Designing a minibinder against bacterial S-adenosylhomocysteine hydrolase

Target sequence: MKTSKVKQRILDYLSARPDENAFIRSEFNALSKSRSGVDKAIRALVAEGLLVRGGYGVLVRGKVGTLTGAVIPAVPVDQFSREVLQKLGVSYGPNSALRAYNDDRSTQIPVWLAYEIGGSRIVRKIYSGKRMVNYERRGKWVPMSR

Starting binder sequence: ETLLELARSGKVRTFTHRGYEFEYAAEENPQGLIGIGVWLKSDPKKRTITQIFKKSEVNKKKKILEEMANLAILYIQ

Predicted complex (target, then binder):
Amino acid sequence: MKTSKVKQRILDYLSARPDENAFIRSEFNALSKSRSGVDKAIRALVAEGLLVRGGYGVLVRGKVGTLTGAVIPAVPVDQFSREVLQKLGVSYGPNSALRAYNDDRSTQIPVWLAYEIGGSRIVRKIYSGKRMVNYERRGKWVPMSR
Amino acid sequence: ETLLELARSGKVRTFTHRGYEFEYAAEENPQGLIGIGVWLKSDPKKRTITQIFKKSEVNKKKKILEEMANLAILYIQ
């Protein structure tokens, strides 16, 4: 394999962390002084299907889907979104609909992938296609564009 | 029954795809977006595939549900 030094450093970083599925772009800052060099290497890894984009500054390990042959995130967005929020230092919990369902105050099964983030100002865009993370701040839905 | 009507009722429906039984539901948020969830009937608490749509994007119910069920199958294993 003919791989740039920066691309190989990213591959080594990923290999050193086999239990992690999601990576924040800024984790790669120490691997090269060249931001454009890192971004070029990321584009190559995405083109190869080793990474998939999972949001703003979010990269996720890719896998080939057995039904379609398309590259998909190795773990679903509900799992990799929690890894991202943990890495960002965001305290997160069940949103209002999930709390109501768990507390038997509602019989409607919640359908949103959404987190209560308290007073946090961080609302990172995390997604896979049409599967997007949503946020509630102190019980109020945070508007987000797609 | 359309997905918009389902979002208004809050009811849970079933369908079979590739030999699996699924349930699904829809919900509108305060911004008018439609969330759709699809999950295995046998394990409704384990994992739901959720996707977010504009109201204009939910016209092809069968296609949407089958695509989401296919994705759920990929992540069961």

All structures and binding outcomes described here were computed, not measured.

1. With E27Q and I34K applied to the starting binder, predicted binding was greatly enhanced. E27, on the binder's second strand, had rested against target V111 and W112. Glutamine kept that packing and added hydrogen bonds to the backbone of target I109 and V111, plausibly because its amide can donate hydrogen bonds where a carboxylate cannot. Binder position 34, on the third strand, only grazed target W112 before and after. The contacts pointed to Q27, but neither mutation was tested alone. Both were carried forward in the baseline, the best design so far.

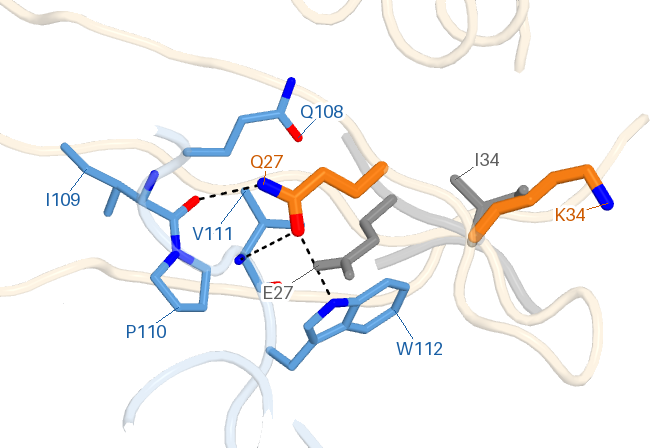
E27Q and I34K beside target Q108 to W112, with old side chains in gray, new ones in orange and target residues in blue. Each close-up shows one of several predicted models, with close polar atoms joined by dashes; a bond that most other predictions lack is treated as absent in the text.

2. The next candidate carried N29L and K46W; its predicted binding was sharply diminished. In the baseline, N29 on the second strand lay against target W112 and W141, and the binder's loop residue K46 touched target I109. The candidate could not be placed reliably on the target, so there were no new contacts to show which mutation did the harm. Neither was kept.

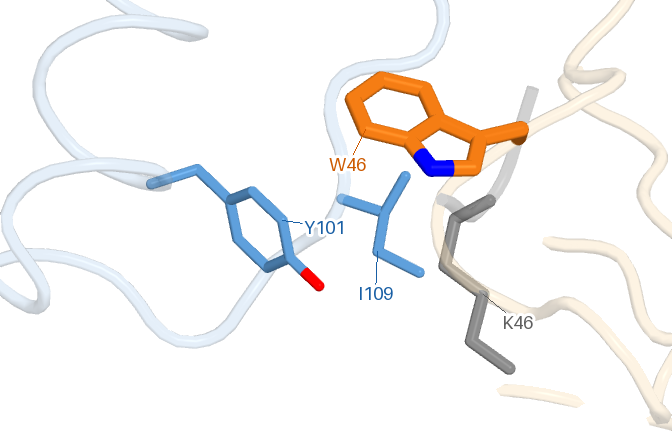
K46W near target Y101 and I109, with the candidate laid onto the baseline's pose.

3. Relative to the baseline, R18E weakened the modelled association with the target. R18, in a binder loop, had leaned on target L67, whereas glutamate made no lasting contact. A shorter, negatively charged side chain may have suited the surroundings of that leucine poorly, although this candidate did not separate the charge reversal from the lost packing. R18 stayed.

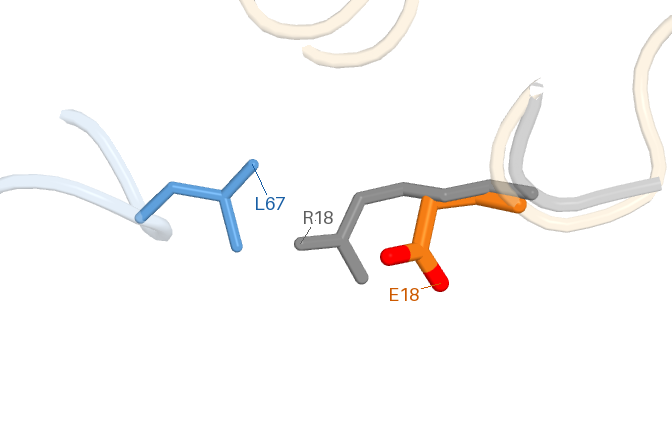
R18E beside target L67.

4. With N70S engineered into the binder, the target was predicted to find it an essentially unchanged partner. N70, on the binder's second helix, had also touched target L67, and the smaller serine no longer did so consistently. That particular contact apparently contributed little, and the baseline was retained.

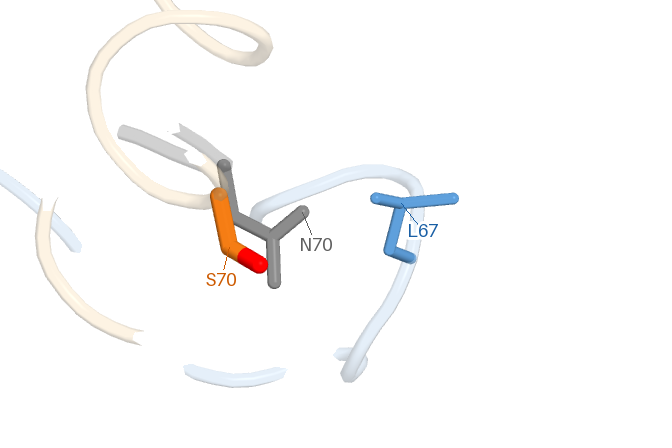
N70S beside target L67.

5. Once Q27F and Y75W were applied, computed binding was greatly reduced. Y75, on the binder's second helix, had nestled among target K63, I72, P73, V75 and P76 and hydrogen-bonded to the P73 backbone. Tryptophan is bulkier and lacks the tyrosine hydroxyl, while phenylalanine cannot reproduce the hydrogen bonds from binder Q27 to target I109 and V111. Either change could have been responsible, and no dependable bound arrangement emerged to distinguish them. Both were dropped.

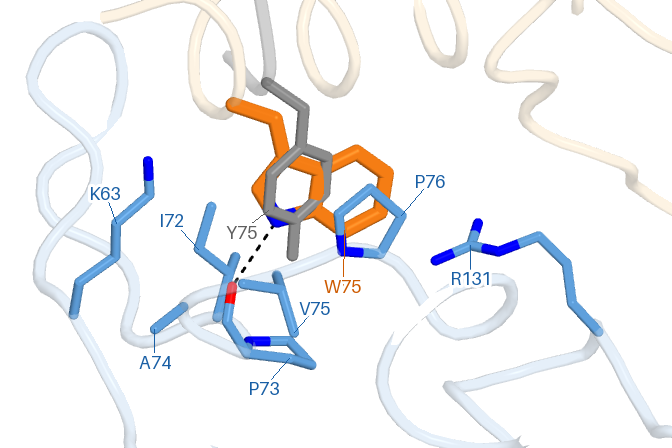
Y75W among target K63, I72 to P76 and R131.

6. In the Y75A mutant, predicted binding was severely diminished. Alanine retained neither the ring's packing nor its hydrogen bond to target P73, and the neighbouring binder residue L74 lost touch with target G65 and I72. A new contact between binder Q31 and target P143 did not compensate. This single mutation suggested that Y75 was an anchor that also held the adjoining helix against the target. The tyrosine stayed.

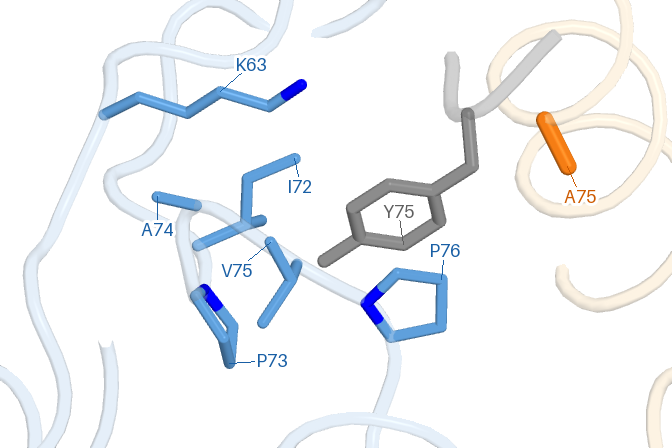
Y75A among target K63 and I72 to P76.

7. Compared with the baseline, R18V with T48W greatly weakened the predicted association. Valine gave up the contact that binder R18 had made with target L67. The binder's loop residue T48 had only brushed target I109 and P110, and tryptophan merely brushed target D78 and V111 instead, so the large ring found no snug site. Binder K46 also lost target I109, although some packing was gained elsewhere. These modest changes did not fully explain so large a decline, and the pair was discarded.

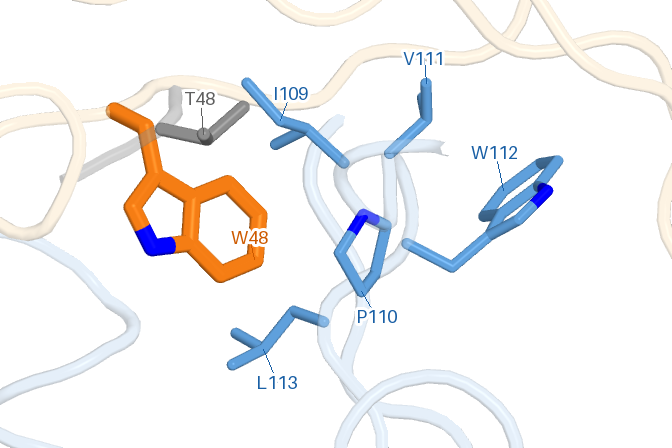
T48W near target I109 to L113.

8. With L74E built in, the target was expected to find the binder a tighter partner. L74, on the second helix, had packed against target G65, L67 and I72, with its own backbone hydrogen-bonded to target K63. Glutamate preserved all of this and added hydrogen bonds to the backbone of target T66 and L67 and to the T66 side chain. Its methylene groups probably stood in for leucine while its carboxylate accepted hydrogen bonds from the target loop. Nearby, binder L71 and I73 gained packing on target I72 and L67, respectively. L74E joined the baseline.

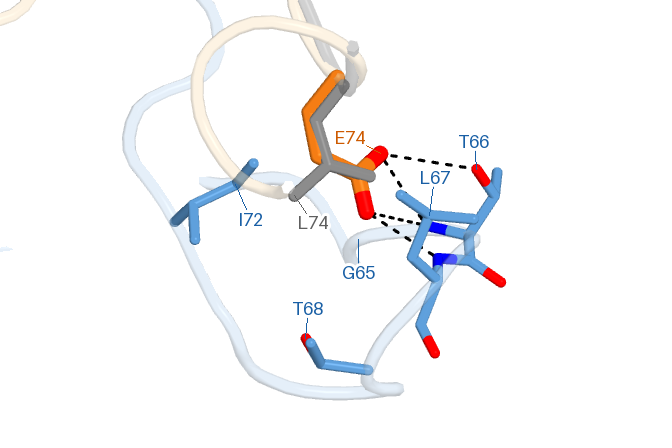
L74E beside target G65 to T68 and I72.

9. With T50V applied, binding was predicted to be roughly maintained. T50, on the binder's fourth strand, had packed against target V111 and W112 and hydrogen-bonded to the V111 backbone. Valine, similar in shape but without a hydroxyl, only skimmed target K130. New hydrogen bonds, from the backbone of binder Q27 to target W112 and from binder R47 to the backbone of target P110, may have offset the loss. The mutation was not adopted.

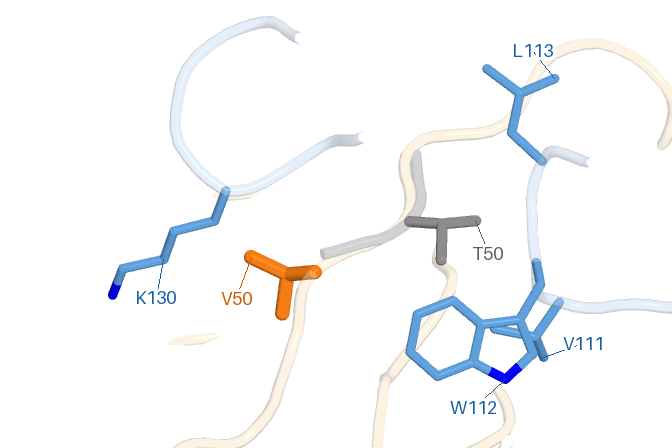
T50V near target V111, W112, L113 and K130.

10. This candidate carried E28D and I52L; its modelled binding was enhanced. On the binder's fourth strand, I52 had touched target M132 and shared a backbone-to-backbone hydrogen bond with target K130. Leucine instead lay against target W112 and W141, with its backbone hydrogen-bonded to target R146. Moving the side chain's branch point outward may have improved the fit against the tryptophans. Binder position 28, on the second strand, had only marginal contact with target W112 in either form, yet a contribution from it could not be excluded. Both mutations entered the baseline.

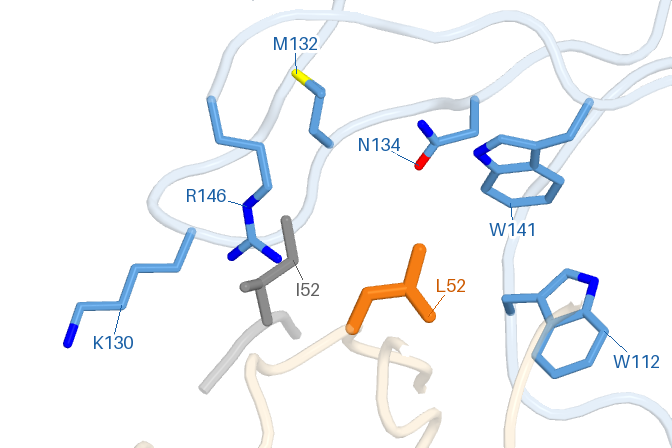
I52L among target W112, K130, M132, N134, W141 and R146.

11. Relative to that baseline, A25L with Y75F weakened the computed association. Leucine at binder position 25, on the second strand, turned a glancing contact with target V111 into real packing. F75 kept the tyrosine's ring contacts but lost the hydrogen bond to the backbone of target P73, and binder K46 parted from target I109. The missing hydroxyl was a reasonable explanation, though the added bulk at position 25 could also have cost something. Neither mutation was kept.

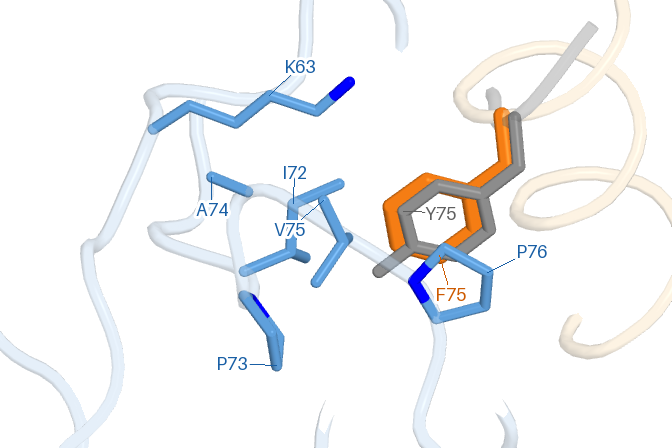
Y75F among target K63 and I72 to P76.

12. With Q31I introduced, the target was predicted to find the binder much the same partner. Both glutamine and isoleucine at this binder loop position rested on target W141, and binder N29 regained contact with that ring. A more hydrophobic side chain seemed to offer no clear advantage here, so Q31 remained.

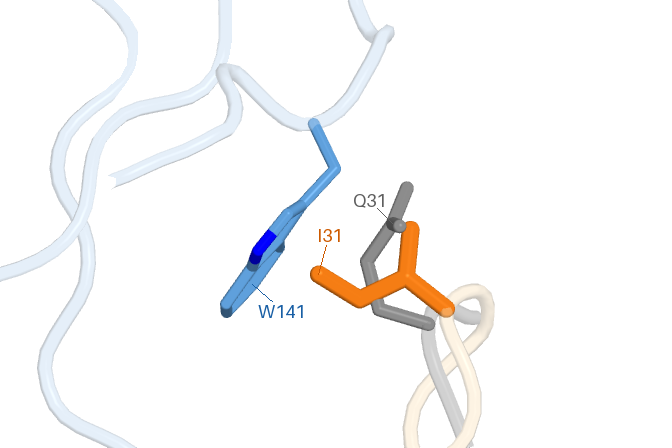
Q31I beside target W141.

13. After R18A and Q51N were applied, predicted binding was about the same. Alanine lost the contact with target L67. On the binder's fourth strand, Q51 had lain along target K130 and R131; asparagine kept the K130 packing and formed a hydrogen bond to R131. Binder Q27 gained hydrogen bonds to target V111 and W112, while binder G10 lost its bond to target Q108. Either the R18 contact was dispensable in this baseline or the gains balanced its loss. The baseline stood.

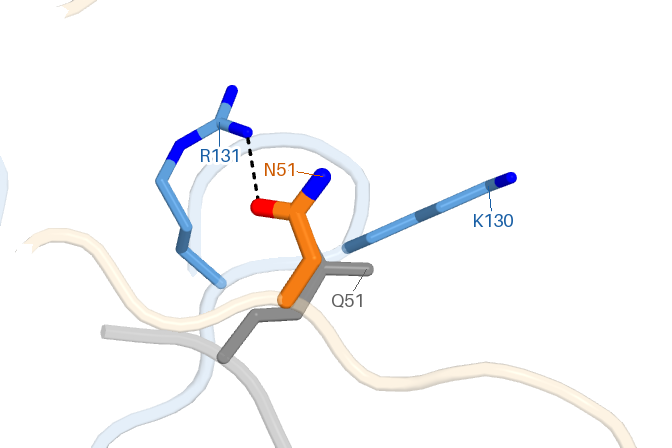
Q51N beside target K130 and R131.

14. In the mutant bearing N29F and G35L, computed binding was greatly diminished. Binder N29 had packed against target W112, and G35, on the third strand, had just reached target V111 and W112. Neither replacement held a stable contact. The binder shifted on the target, and its G10 and Q27 lost their hydrogen bonds to target Q108 and I109, respectively. The two larger side chains may not have fitted the original arrangement together, and both were dropped.

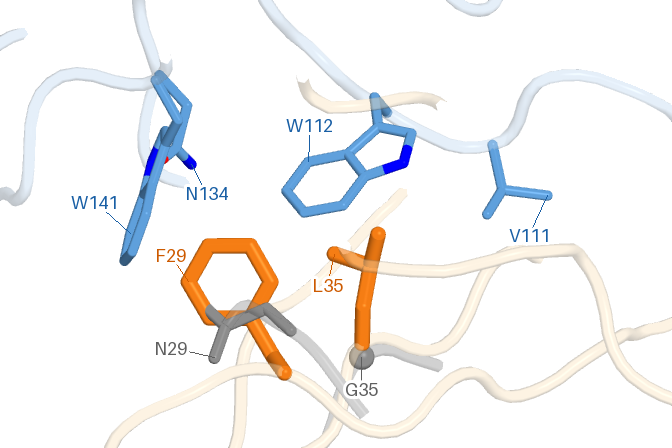
N29F and G35L near target V111, W112, N134 and W141, with the old binder laid onto the new pose.

15. Against the baseline, E74Y with Y75M sharply weakened the predicted association. The first mutation removed the carboxylate that had hydrogen-bonded to target T66 and L67. The second replaced the ring and hydroxyl that had engaged target P73 and its neighbours with a flexible thioether chain. No trustworthy complex was obtained, which was consistent with the binder depending on this end of its helix, though the two effects could not be separated. E74 and Y75 stayed.

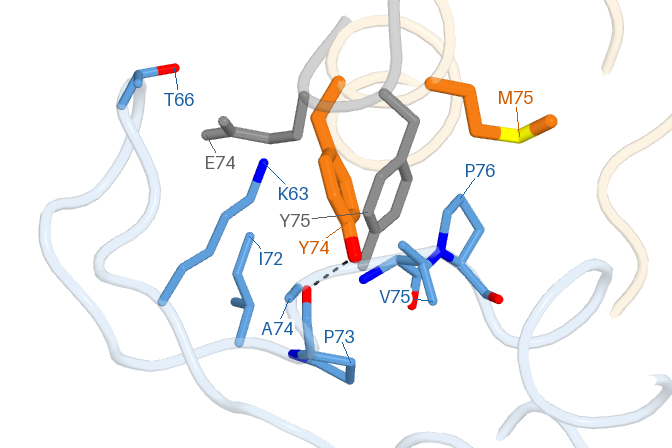
E74Y and Y75M among target K63, T66 and I72 to P76.

16. With F53H engineered in, the target was expected to find the binder a looser partner. F53, on the fourth strand, had no persistent target contact in the baseline, whereas histidine reached target R146. Elsewhere, binder K46 and T50 lost their packing on target I109 and V111, and the contacts of binder Q27 were rearranged. Phenylalanine may have supported the binder's own fold in a way the more polar histidine could not, but the target contacts did not establish this. F53 was retained.

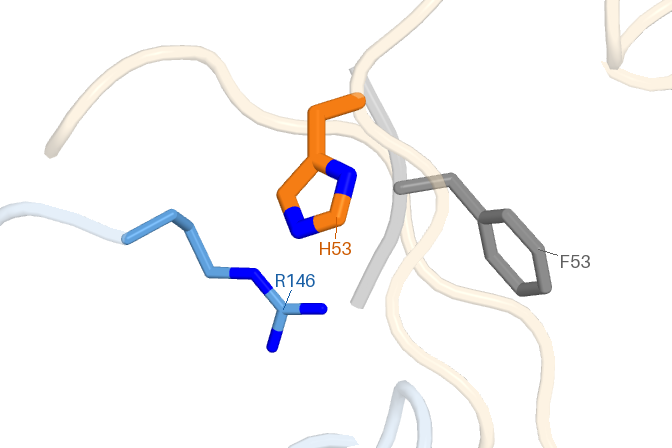
F53H beside target R146.

17. With R18Y applied, modelled binding was essentially maintained. Tyrosine lay against target L67 as arginine had, and binder Y75 picked up a contact with target A74. An aromatic ring apparently served beside that leucine about as well as arginine's long aliphatic stem, so a positive charge did not seem necessary. The baseline was unchanged.

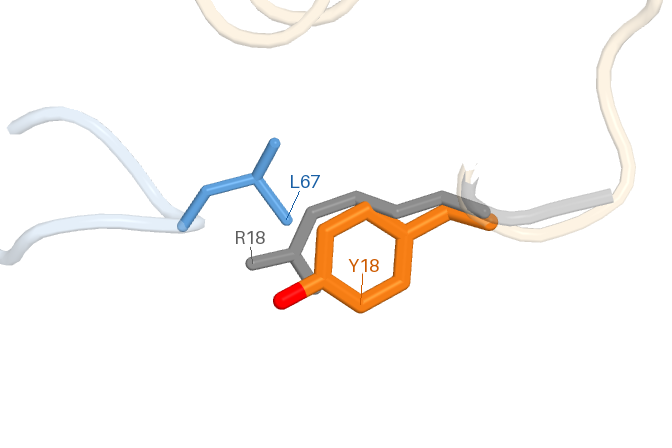
R18Y beside target L67.

18. The next candidate combined A25L and G35W; its predicted binding was diminished. Both small residues had made only faint contact with the target. L25 now packed against target Q108 and V111, and W35 against target W112 and N134. However, binder T50 lost its packing on target V111 and W112, and binder Q51 lost target R131. The added bulk seemed to win new contacts at the expense of those made by the fourth strand. Neither mutation was carried forward.

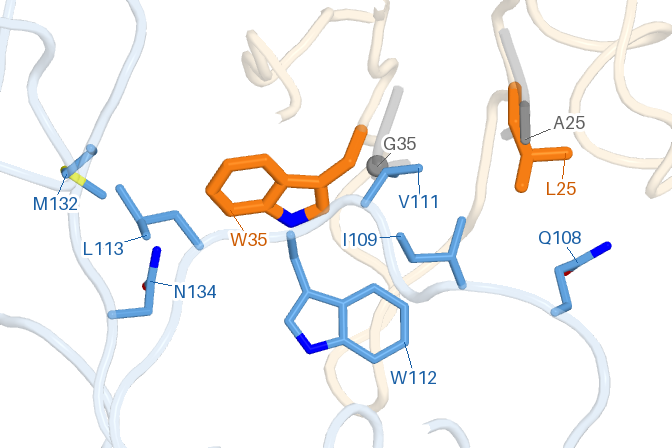
G35W and A25L among target Q108, I109, V111, W112, L113, M132 and N134.

19. Relative to the baseline, Q51Y with Y75V greatly weakened the modelled association. Y51 packed against and hydrogen-bonded to target K130 but no longer touched target R131. V75 reached only target P76, giving up the rest of the tyrosine's packing and its hydrogen bond to target P73. The resemblance to Y75A made the smaller side chain at position 75 the likelier cause, although Q51Y was never tested alone. The pair was discarded.

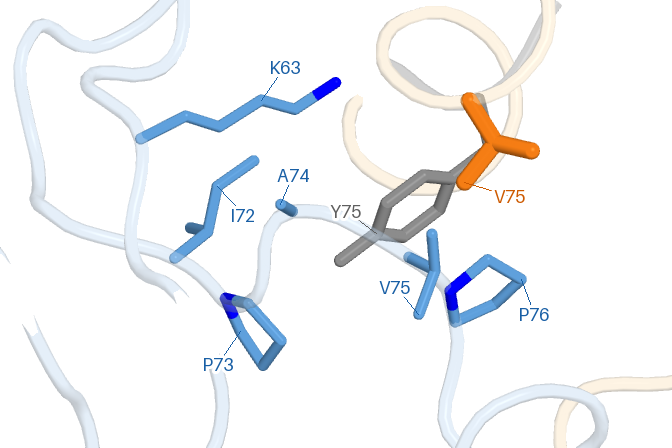
Y75V among target K63 and I72 to P76.

The best design overall was candidate 10, which carried E27Q, E28D, I34K, I52L and L74E and was predicted to bind far better than the starting binder.

Final binder sequence: ETLLELARSGKVRTFTHRGYEFEYAAQDNPQGLKGIGVWLKSDPKKRTITQLFKKSEVNKKKKILEEMANLAIEYIQ

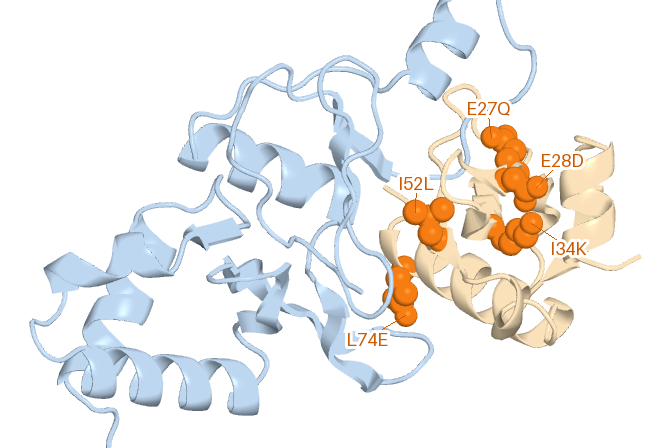
The whole final complex, with the target in pale blue, the binder in pale orange and side chains that differ from the start as orange spheres.

The predictions favored a binder that gripped the target loops around T66 and P73 with the end of its second helix. Binder position 75 was best served by tyrosine, which combined broad ring packing with a hydrogen bond to the target backbone. Every candidate that replaced it fared worse, although only alanine was tested alone. At binder position 74, glutamate was favored over leucine, keeping the packing while adding hydrogen bonds to target T66 and L67.

On the binder's sheet, the predictions favored glutamine at position 27, where its amide reached the backbone of the target loop around I109, and leucine at position 52, against target W112 and W141. Each arrived with a companion mutation, so these preferences were less certain. Phenylalanine was preferred to histidine at binder position 53, while positions 31, 50 and 70 tolerated the replacements tried without benefit.

The predictions argued against shrinking binder Y75, placing glutamate at binder position 18, or introducing the paired mutations that added bulk at binder positions 25, 27, 29, 35, 46 or 48. Overall, they favored side chains that preserved existing packing and offered hydrogen-bond partners to the backbone of the target's loops.